User: The target is an archaeal NYN domain-containing protein, with this sequence: MRDSVGLIVNGPNVLLKKYNFNLESILNAVKNWGRIVIGKVILNHNAPQKLIETVINHGLEPVIVNGRVDVAFTVEAMKLIYNSKISVLALAVRDAHFLPVLIEAKKAGKEVVIVGPRVLSEVLQNAADKVIILSP

The starting nanobody, numbered sequentially along its chain, is: QVQLQESGGGLVQPGGSLRLSCAASGSTSGLVLMGWYRQAPGKQREQVATIWDNGIPNYADSVKGRFTISRDNAKNTVYLQMNSLKPEDTAVYYCNAVARRLGGLIRRSWGQGTQVTVSS

Here is the predicted structure of the unmutated complex.
């Protein structure tokens, strides 16, 4: 039986032009770890409509926020951490301040996979069960 | 699993107004986003206006200030008030809904479309 994956993508964190990082690459990398059963992409309210359409076309839920993206990301991640149907939590993030999310996921018995650009925080890399570095 | 029924299209003179309605039925408990797309002959389907379940709207630049989208979550219905209509607004208008599925990825549903014709 393949594992059930919950995927949360921090859009502003990883979907920046300067990293040449795209949603399809994240999905392809994560699919090696199981079947994605829930996928969410956290976006600013000013996110380009083309990006929102791309997220929807891949079957992922765009989560549009007016406030702090990292707060919304954490809230959505906690929902997946305590979802008993998810065995793998896949996080597409970059910054070290998400470390508490990884710690809570491991405490809840989830396998943690991090997908990020080459500048992915070393603190996150050391805490994850698997690290996927995506590059152009 | 989500069925969409549009109404309110028709023929109108330039400068006129129309109000489109789209009612969703079926599995409607997770309607994240509803809205309107349009397709003119020989052109690609384009987004006109969408509205999130929290009330945040998005508009195409070509309709800003002329069109207003609104949503009644209790009735699972989305409305498009189209004012100051122009011949270039002539198109088939499609209702669209994006819904969470129980135990699955989200899914987009389309209505059958309603014709809007703006001509003198």
């Amino acid at each position: 039986m393949r594992d059930s994956v919950g995927l949360i993508v921090n859009g502003p964190n990883v979907l920046l032009k300067k990293y040449n990082f795209n949603l399809e690459s994240i999905l392809n990398a994560v699919k090696n770890w199981g079947r994605i059963v829930i996928g969410k992409v956290i976006l600013n309210h000013n996110a380009p409509q083309k990006l929102i359409e791309t997220v929807i076309n891949h079957g992922l839920e765009p989560v549009i926020v007016n406030g702090r993206v990292d707060v919304a990301f954490t809230v959505e991640a906690m929902k997946l951490i305590y979802n008993s149907k998810i065995s793998v939590l896949a996080l597409a993030v970059r910054d070290a301040h998400f470390l508490p999310v990884l710690i809570e996921a491991k405490k809840a018995g989830k396998e943690v996979v991090i997908v990020g650009p080459r500048v992915l925080s070393e603190v996150l890399q050391n805490a994850a069960d698997k690290v996927i570095i995506l590059s152009p | 699993q989500v069925q969409l029924q549009e109404s309110g299209g028709g023929l109108v003179q330039p400068g006129g107004s129309l109000r489109l309605s789209c009612a969703a039925s079926g599995s409607t408990s997770g309607l994240v986003l509803m809205g309107w797309y349009r397709q003119a002959p020989g052109k690609q389907r384009e987004q006109v206006a969408t509205i999130w379940d929290n009330g945040i709207p998005n508009y195409a630049d070509s309709v800003k200030g002329r069109f207003t989208i609104s949503r009644d979550n209790a009735k699972n219905t989305v409305y498009l008030q189209m004012n100051s209509l122009k011949p270039e607004d002539t198109a088939v208008y499609y209702c669209n809904a994006v819904a969470r599925r129980l135990g699955g990825l989200i899914r987009r549903s389309w209505g059958q479309g309603t014709q809007v014709t703006v001509s003198s």

Advisor: All structures and binding outcomes here are computed, and none has been checked by experiment.

User: What does Ile106Leu do in the binder's CDR3?

Advisor: It is predicted to strengthen binding, so it becomes the current lead. Both residues form a backbone-to-backbone hydrogen bond with target Gly59 and rest against Gly59, Leu60 and Glu61. Leucine gives up contact with target Ile56, and binder Trp52 loses target Ile64, so the contacts don't explain the gain. Leucine's branch, farther from the backbone, may simply fit better.

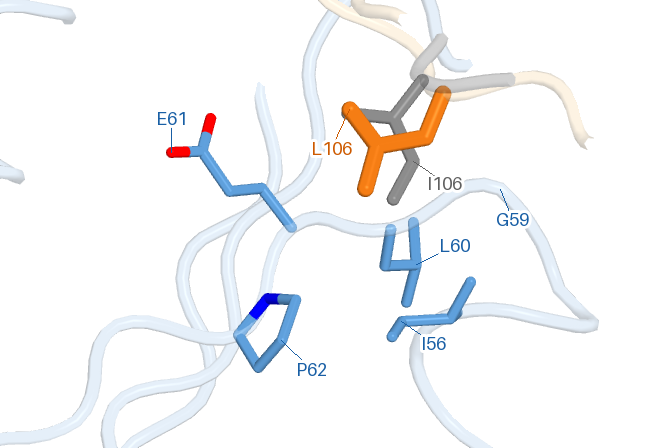
Ile106Leu beside target Ile56 and Gly59 to Pro62, with the old side chain gray, the new one orange and the target blue. Dashes in these pictures mark polar contacts in a single prediction; the description keeps to bonds found in a majority of the models.

User: What about Leu106Val?

Advisor: Predicted binding weakens, and leucine stays. Valine keeps the same hydrogen bond and neighbors, while binder Trp52 gains contact with target Ile52 and Ile64. The shorter side chain may fill the site less well, though the contacts show no loss.

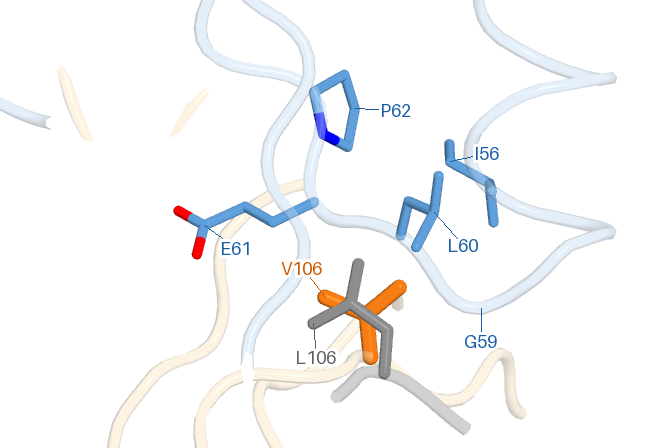
Leu106Val with target Ile56, Gly59, Leu60 and Glu61.

User: And Leu106Asn?

Advisor: This is predicted to weaken binding greatly, leaving no reliable model of the complex. Asparagine is about leucine's size but polar, which probably suits the spot beside target Leu60 poorly.

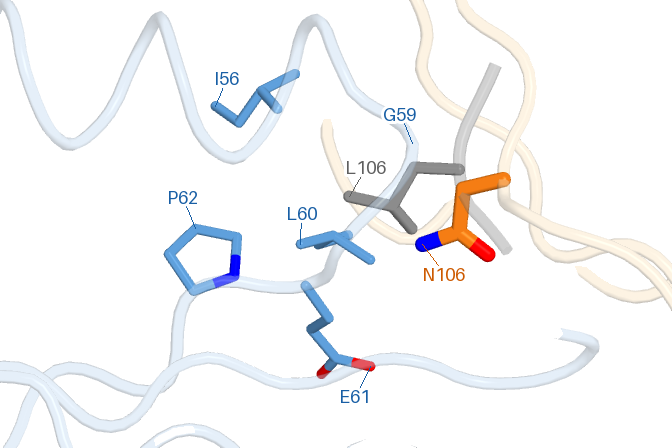
Leu106Asn near target Gly59, Leu60 and Glu61.

User: How does Asn58Ser in CDR2 fare?

Advisor: Predicted binding is essentially unchanged, and the mutation is not kept. Asparagine and serine both only graze target Gln49, so exchanging these small polar residues alters little.

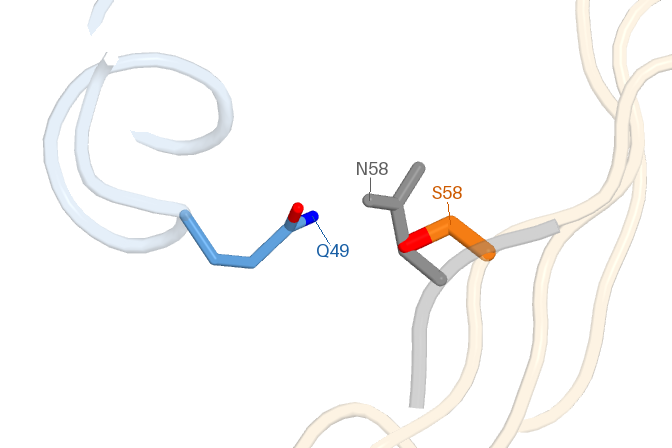
Asn58Ser next to target Gln49.

User: What if the step combines Asn58Phe and Leu105Phe?

Advisor: The pair makes no clear difference to predicted binding, and neither is kept. Binder Phe58 now leans on target Gln49. In CDR3, Phe105 meets target Ile36, Val37 and Gly59, where leucine met Val37 and Ile38. Both rings find room, but without net benefit.

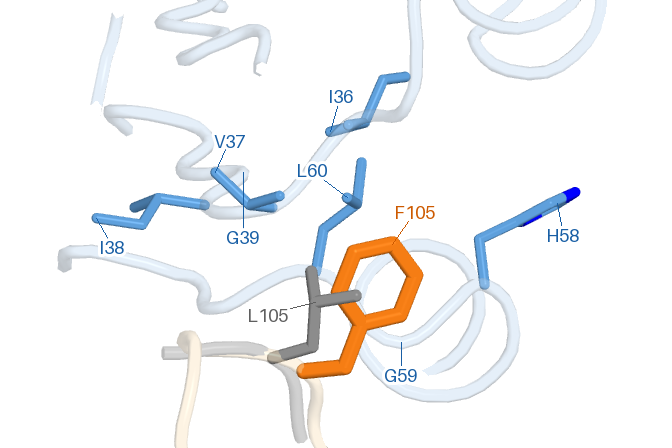
Leu105Phe among target Ile36, Val37, Ile38 and Gly59.

User: What happens with Val98Ile and Leu106Gly, both in CDR3?

Advisor: Together they are predicted to weaken binding severely, and the binder's placement becomes uncertain. In the current lead, Val98 sits against target Ile56 on a helix. Isoleucine could crowd that contact, while glycine removes the side chain at 106 and may loosen the loop. This step cannot separate the effects.

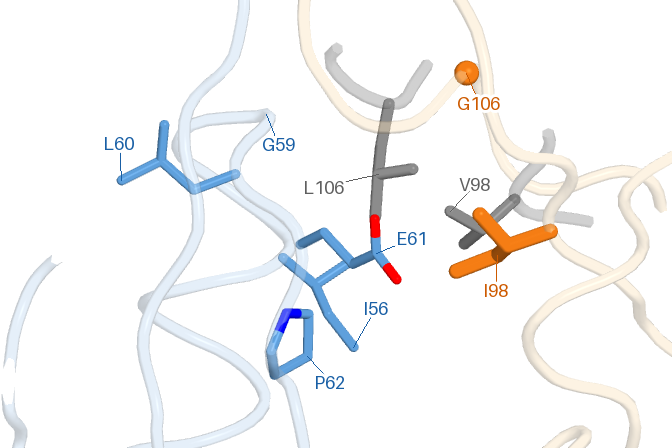
Leu106Gly and Val98Ile with target Ile56 and Gly59 to Pro62.

User: How about Leu106Thr?

Advisor: A large weakening of binding is predicted. Threonine keeps the backbone bond to target Gly59, adds hydrogen bonding to the backbone of Gly59 and Leu60, and still touches Leu60 and Glu61. Binder Trp52 also picks up target Ile52 and Ile64. Since similarly shaped valine loses less, the extra bonds apparently don't repay placing a hydroxyl here.

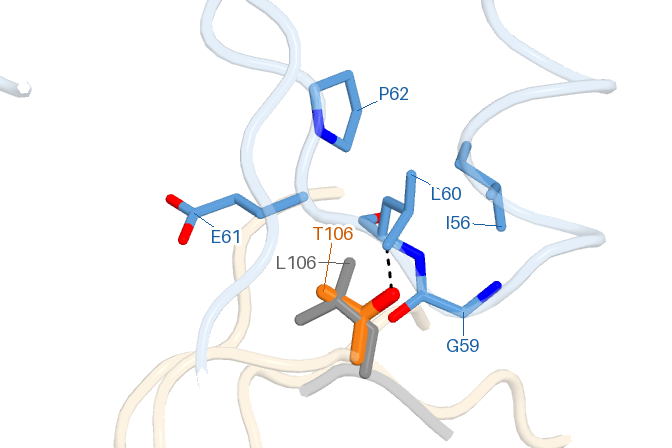
Leu106Thr alongside target Gly59, Leu60 and Glu61.

User: And Leu106Pro?

Advisor: It too is predicted to weaken binding sharply, with no trustworthy bound arrangement. Proline lacks a backbone NH and constrains the loop, either of which could disrupt the pairing with target Gly59.

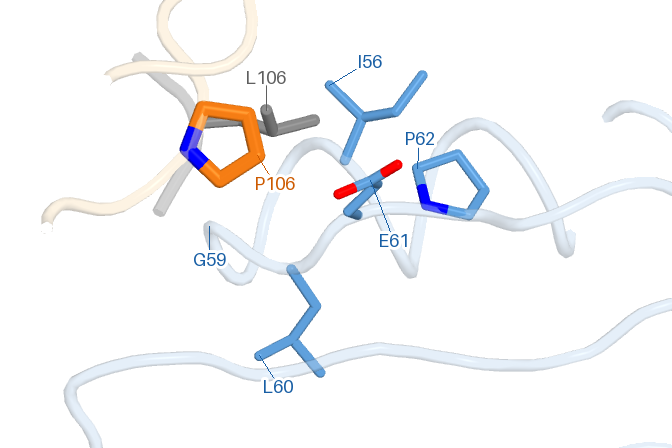
Leu106Pro near target Ile56, Gly59 and Leu60.

User: What comes of Leu33Ile in CDR1 together with Leu105Phe?

Advisor: Predicted binding weakens greatly, and the complex cannot be modelled with confidence. Binder Leu33 only brushes target Ile56, while Leu105 lies on target Val37 and Ile38. Phe105 is tolerated alongside Phe58, so suspicion falls on Ile33, perhaps through altered loop shape, but it is never tried alone.

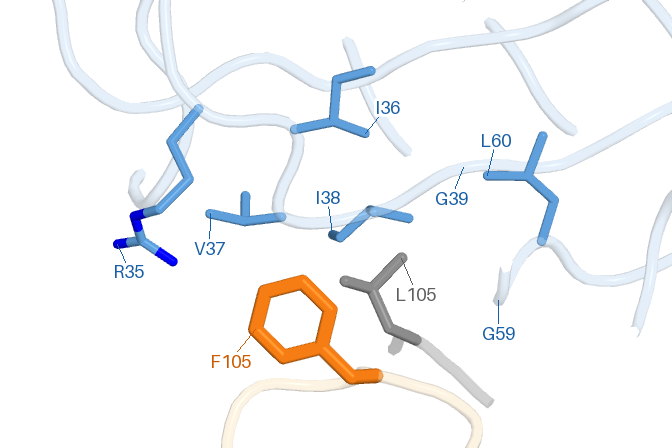
Leu105Phe, with the variant laid onto the earlier design's pose, near target Ile36 to Gly39 and Gly59.

User: What does Arg100Leu do in CDR3?

Advisor: It is predicted to weaken binding drastically. Arginine forms a salt bridge with Glu61 on a target strand, which uncharged leucine cannot replace. No dependable pose remains, suggesting that this charge pair helps anchor the loop.

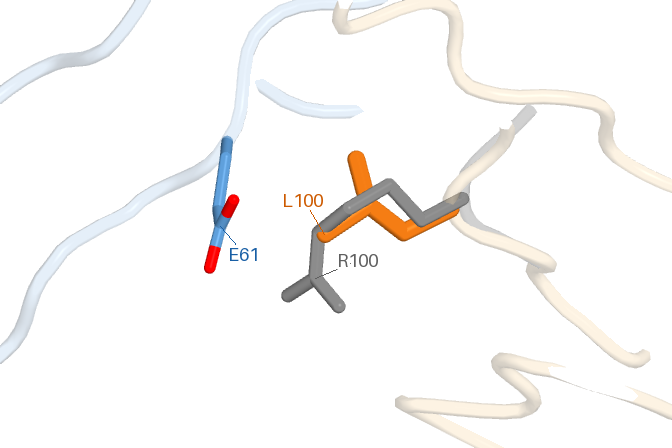
Arg100Leu, with the variant laid onto the earlier design's pose, beside target Glu61.

User: And Arg108Thr, farther along that loop?

Advisor: Again, predicted binding weakens greatly, without a convincing pose. Arg108 runs along a target helix, forming a salt bridge with Glu53, lying against Ile56 and hydrogen bonding to Asn57. Threonine presumably lacks both the reach and the charge for that job.

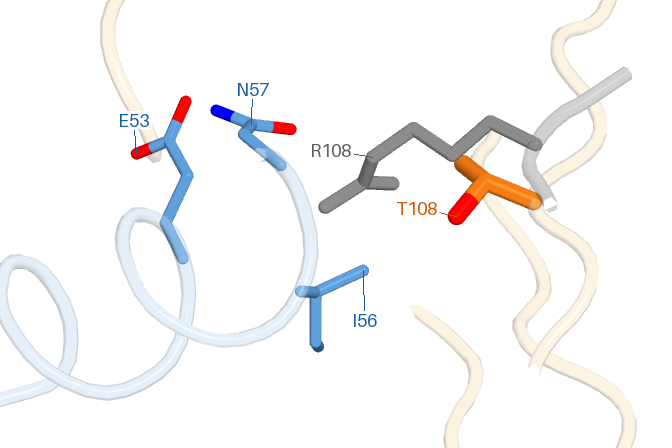
Arg108Thr by target Glu53, Ile56 and Asn57.

User: How does Leu106Ala compare?

Advisor: It is predicted to weaken binding substantially. The backbone bond to target Gly59 survives, but alanine nestles only against Glu61, and binder Arg108 loses its bond to target Asn57. Binder Trp52 gains target Ile52 and Ile64, and Arg100 settles against target Glu61, without making up the loss. Position 106 seems to need nonpolar bulk as well as its backbone.

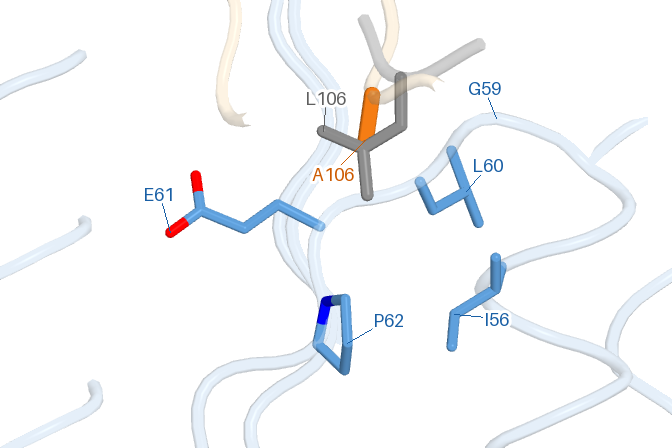
Leu106Ala with target Gly59, Leu60 and Glu61.

User: What about Trp52Phe in CDR2 with Leu106Val?

Advisor: This pair is predicted to strengthen binding, and both mutations enter the current lead. Binder Phe52 contacts target Ile52, Pro62 and Ile64, where tryptophan touched just Pro62, and Val106 keeps leucine's partners. Binder Asn54 gains a hydrogen bond to the target's Ile64 backbone, binder Ile56 meets that same residue, and binder Val32 reaches target Glu61. The bond from Arg108 to target Asn57 disappears.

Leu106Val alone is unfavorable, so the gain points to Phe52, at least in valine's company. Tryptophan also reaches those isoleucines in some variants, so the smaller ring's advantage may lie in letting the rest of CDR2 settle closer.

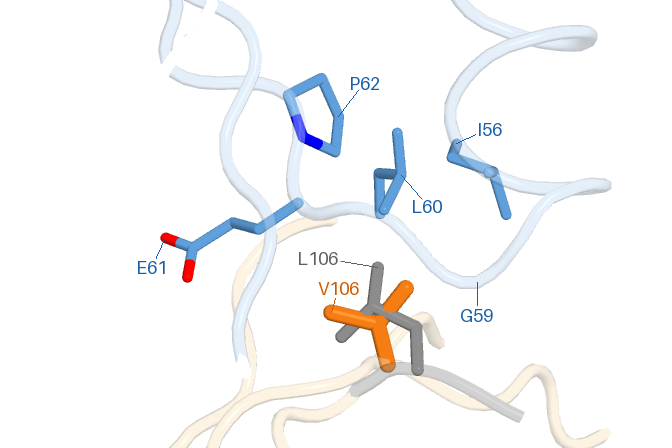
Leu106Val against target Gly59, Leu60, Glu61 and Pro62.

User: What does Leu102Glu do in CDR3?

Advisor: It leaves predicted binding about level and is not carried forward. Neither residue makes lasting contact with the target, which probably explains why the added charge matters so little.

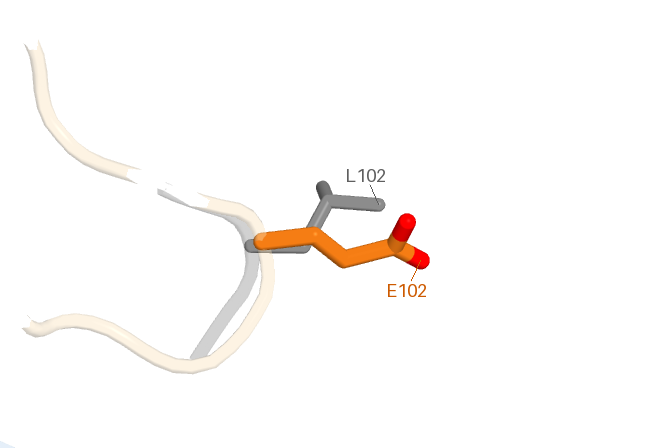
Leu102Glu, with no target residue close enough to be drawn.

User: And Asn58Arg?

Advisor: Binding is predicted to strengthen, and Arg58 joins the current lead. Asparagine only skims target Ala47, Gln49 and Ile52. Arginine hydrogen bonds to the backbone of target His45 and Ala47, also bonds to Gln49, and lies against Ile52. Binder Arg100 loses some packing on target Glu61 but keeps its salt bridge. Length combined with hydrogen bond donors probably supplies what serine and phenylalanine, tried in an earlier lead, do not.

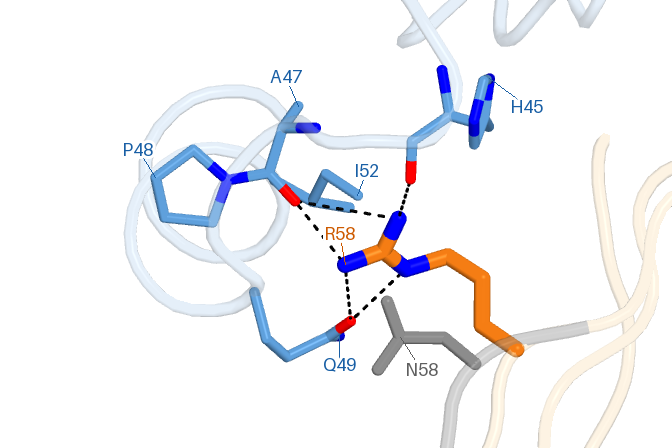
Asn58Arg with target His45, Ala47, Pro48, Gln49 and Ile52.

User: How does Val32Leu in CDR1 fare?

Advisor: It is predicted to weaken binding, so valine stays. Both side chains rest on target Glu61, and the contacts offer no explanation. The larger leucine may fit awkwardly there.

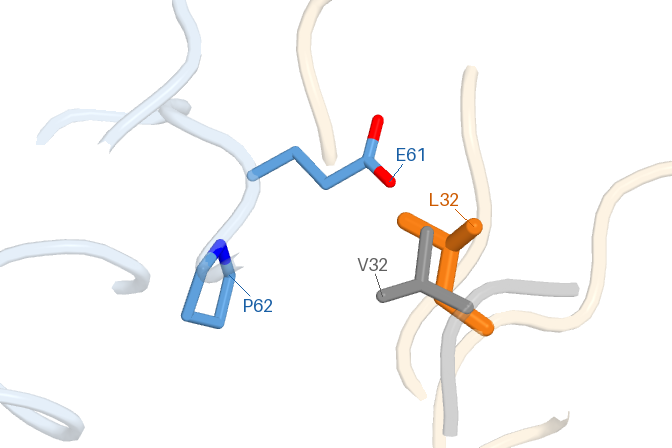
Val32Leu beside target Glu61 and Pro62.

User: Which design comes out best overall?

Advisor: It carries Trp52Phe, Asn58Arg and Ile106Val relative to the start. Its interface is modelled with confidence, and it is predicted to bind far more strongly than the starting nanobody.

Its sequence is: QVQLQESGGGLVQPGGSLRLSCAASGSTSGLVLMGWYRQAPGKQREQVATIFDNGIPRYADSVKGRFTISRDNAKNTVYLQMNSLKPEDTAVYYCNAVARRLGGLVRRSWGQGTQVTVSS

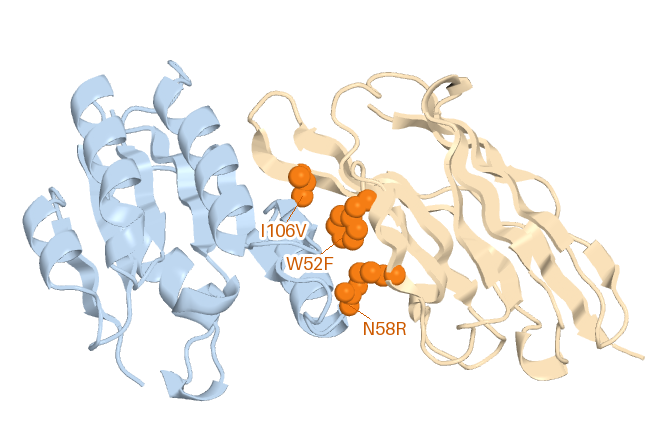
The whole final complex, with the target pale blue, the binder pale orange and side chains that differ from the start as orange spheres.

User: What does this target want from a binder?

Advisor: The predictions favor arginines at binder positions 100 and 108, paired with target Glu61 and Glu53. Between them, position 106 needs a backbone able to bond with target Gly59 and a sizable nonpolar side chain. Leucine does best alongside Trp52, while valine serves with Phe52, a background in which leucine is untested.

In CDR2, they favor phenylalanine at 52 against target Pro62 and Ile64, and arginine at 58 reaching the target loop at His45 and Ala47. Binder Val98 and Leu105 add nonpolar contact with target Ile56 and Val37 respectively. Framework Tyr37 and Gln47 meet target Glu53 and Gln49, though neither is varied.

The predictions argue against polar residues, alanine or proline at 106, removing either of those CDR3 arginines, and enlarging Val32 to leucine. Gly106, Ile98 and Ile33 are suspect, but appear only in pairs. Position 102, with no steady hold on the target, looks comparatively free to change.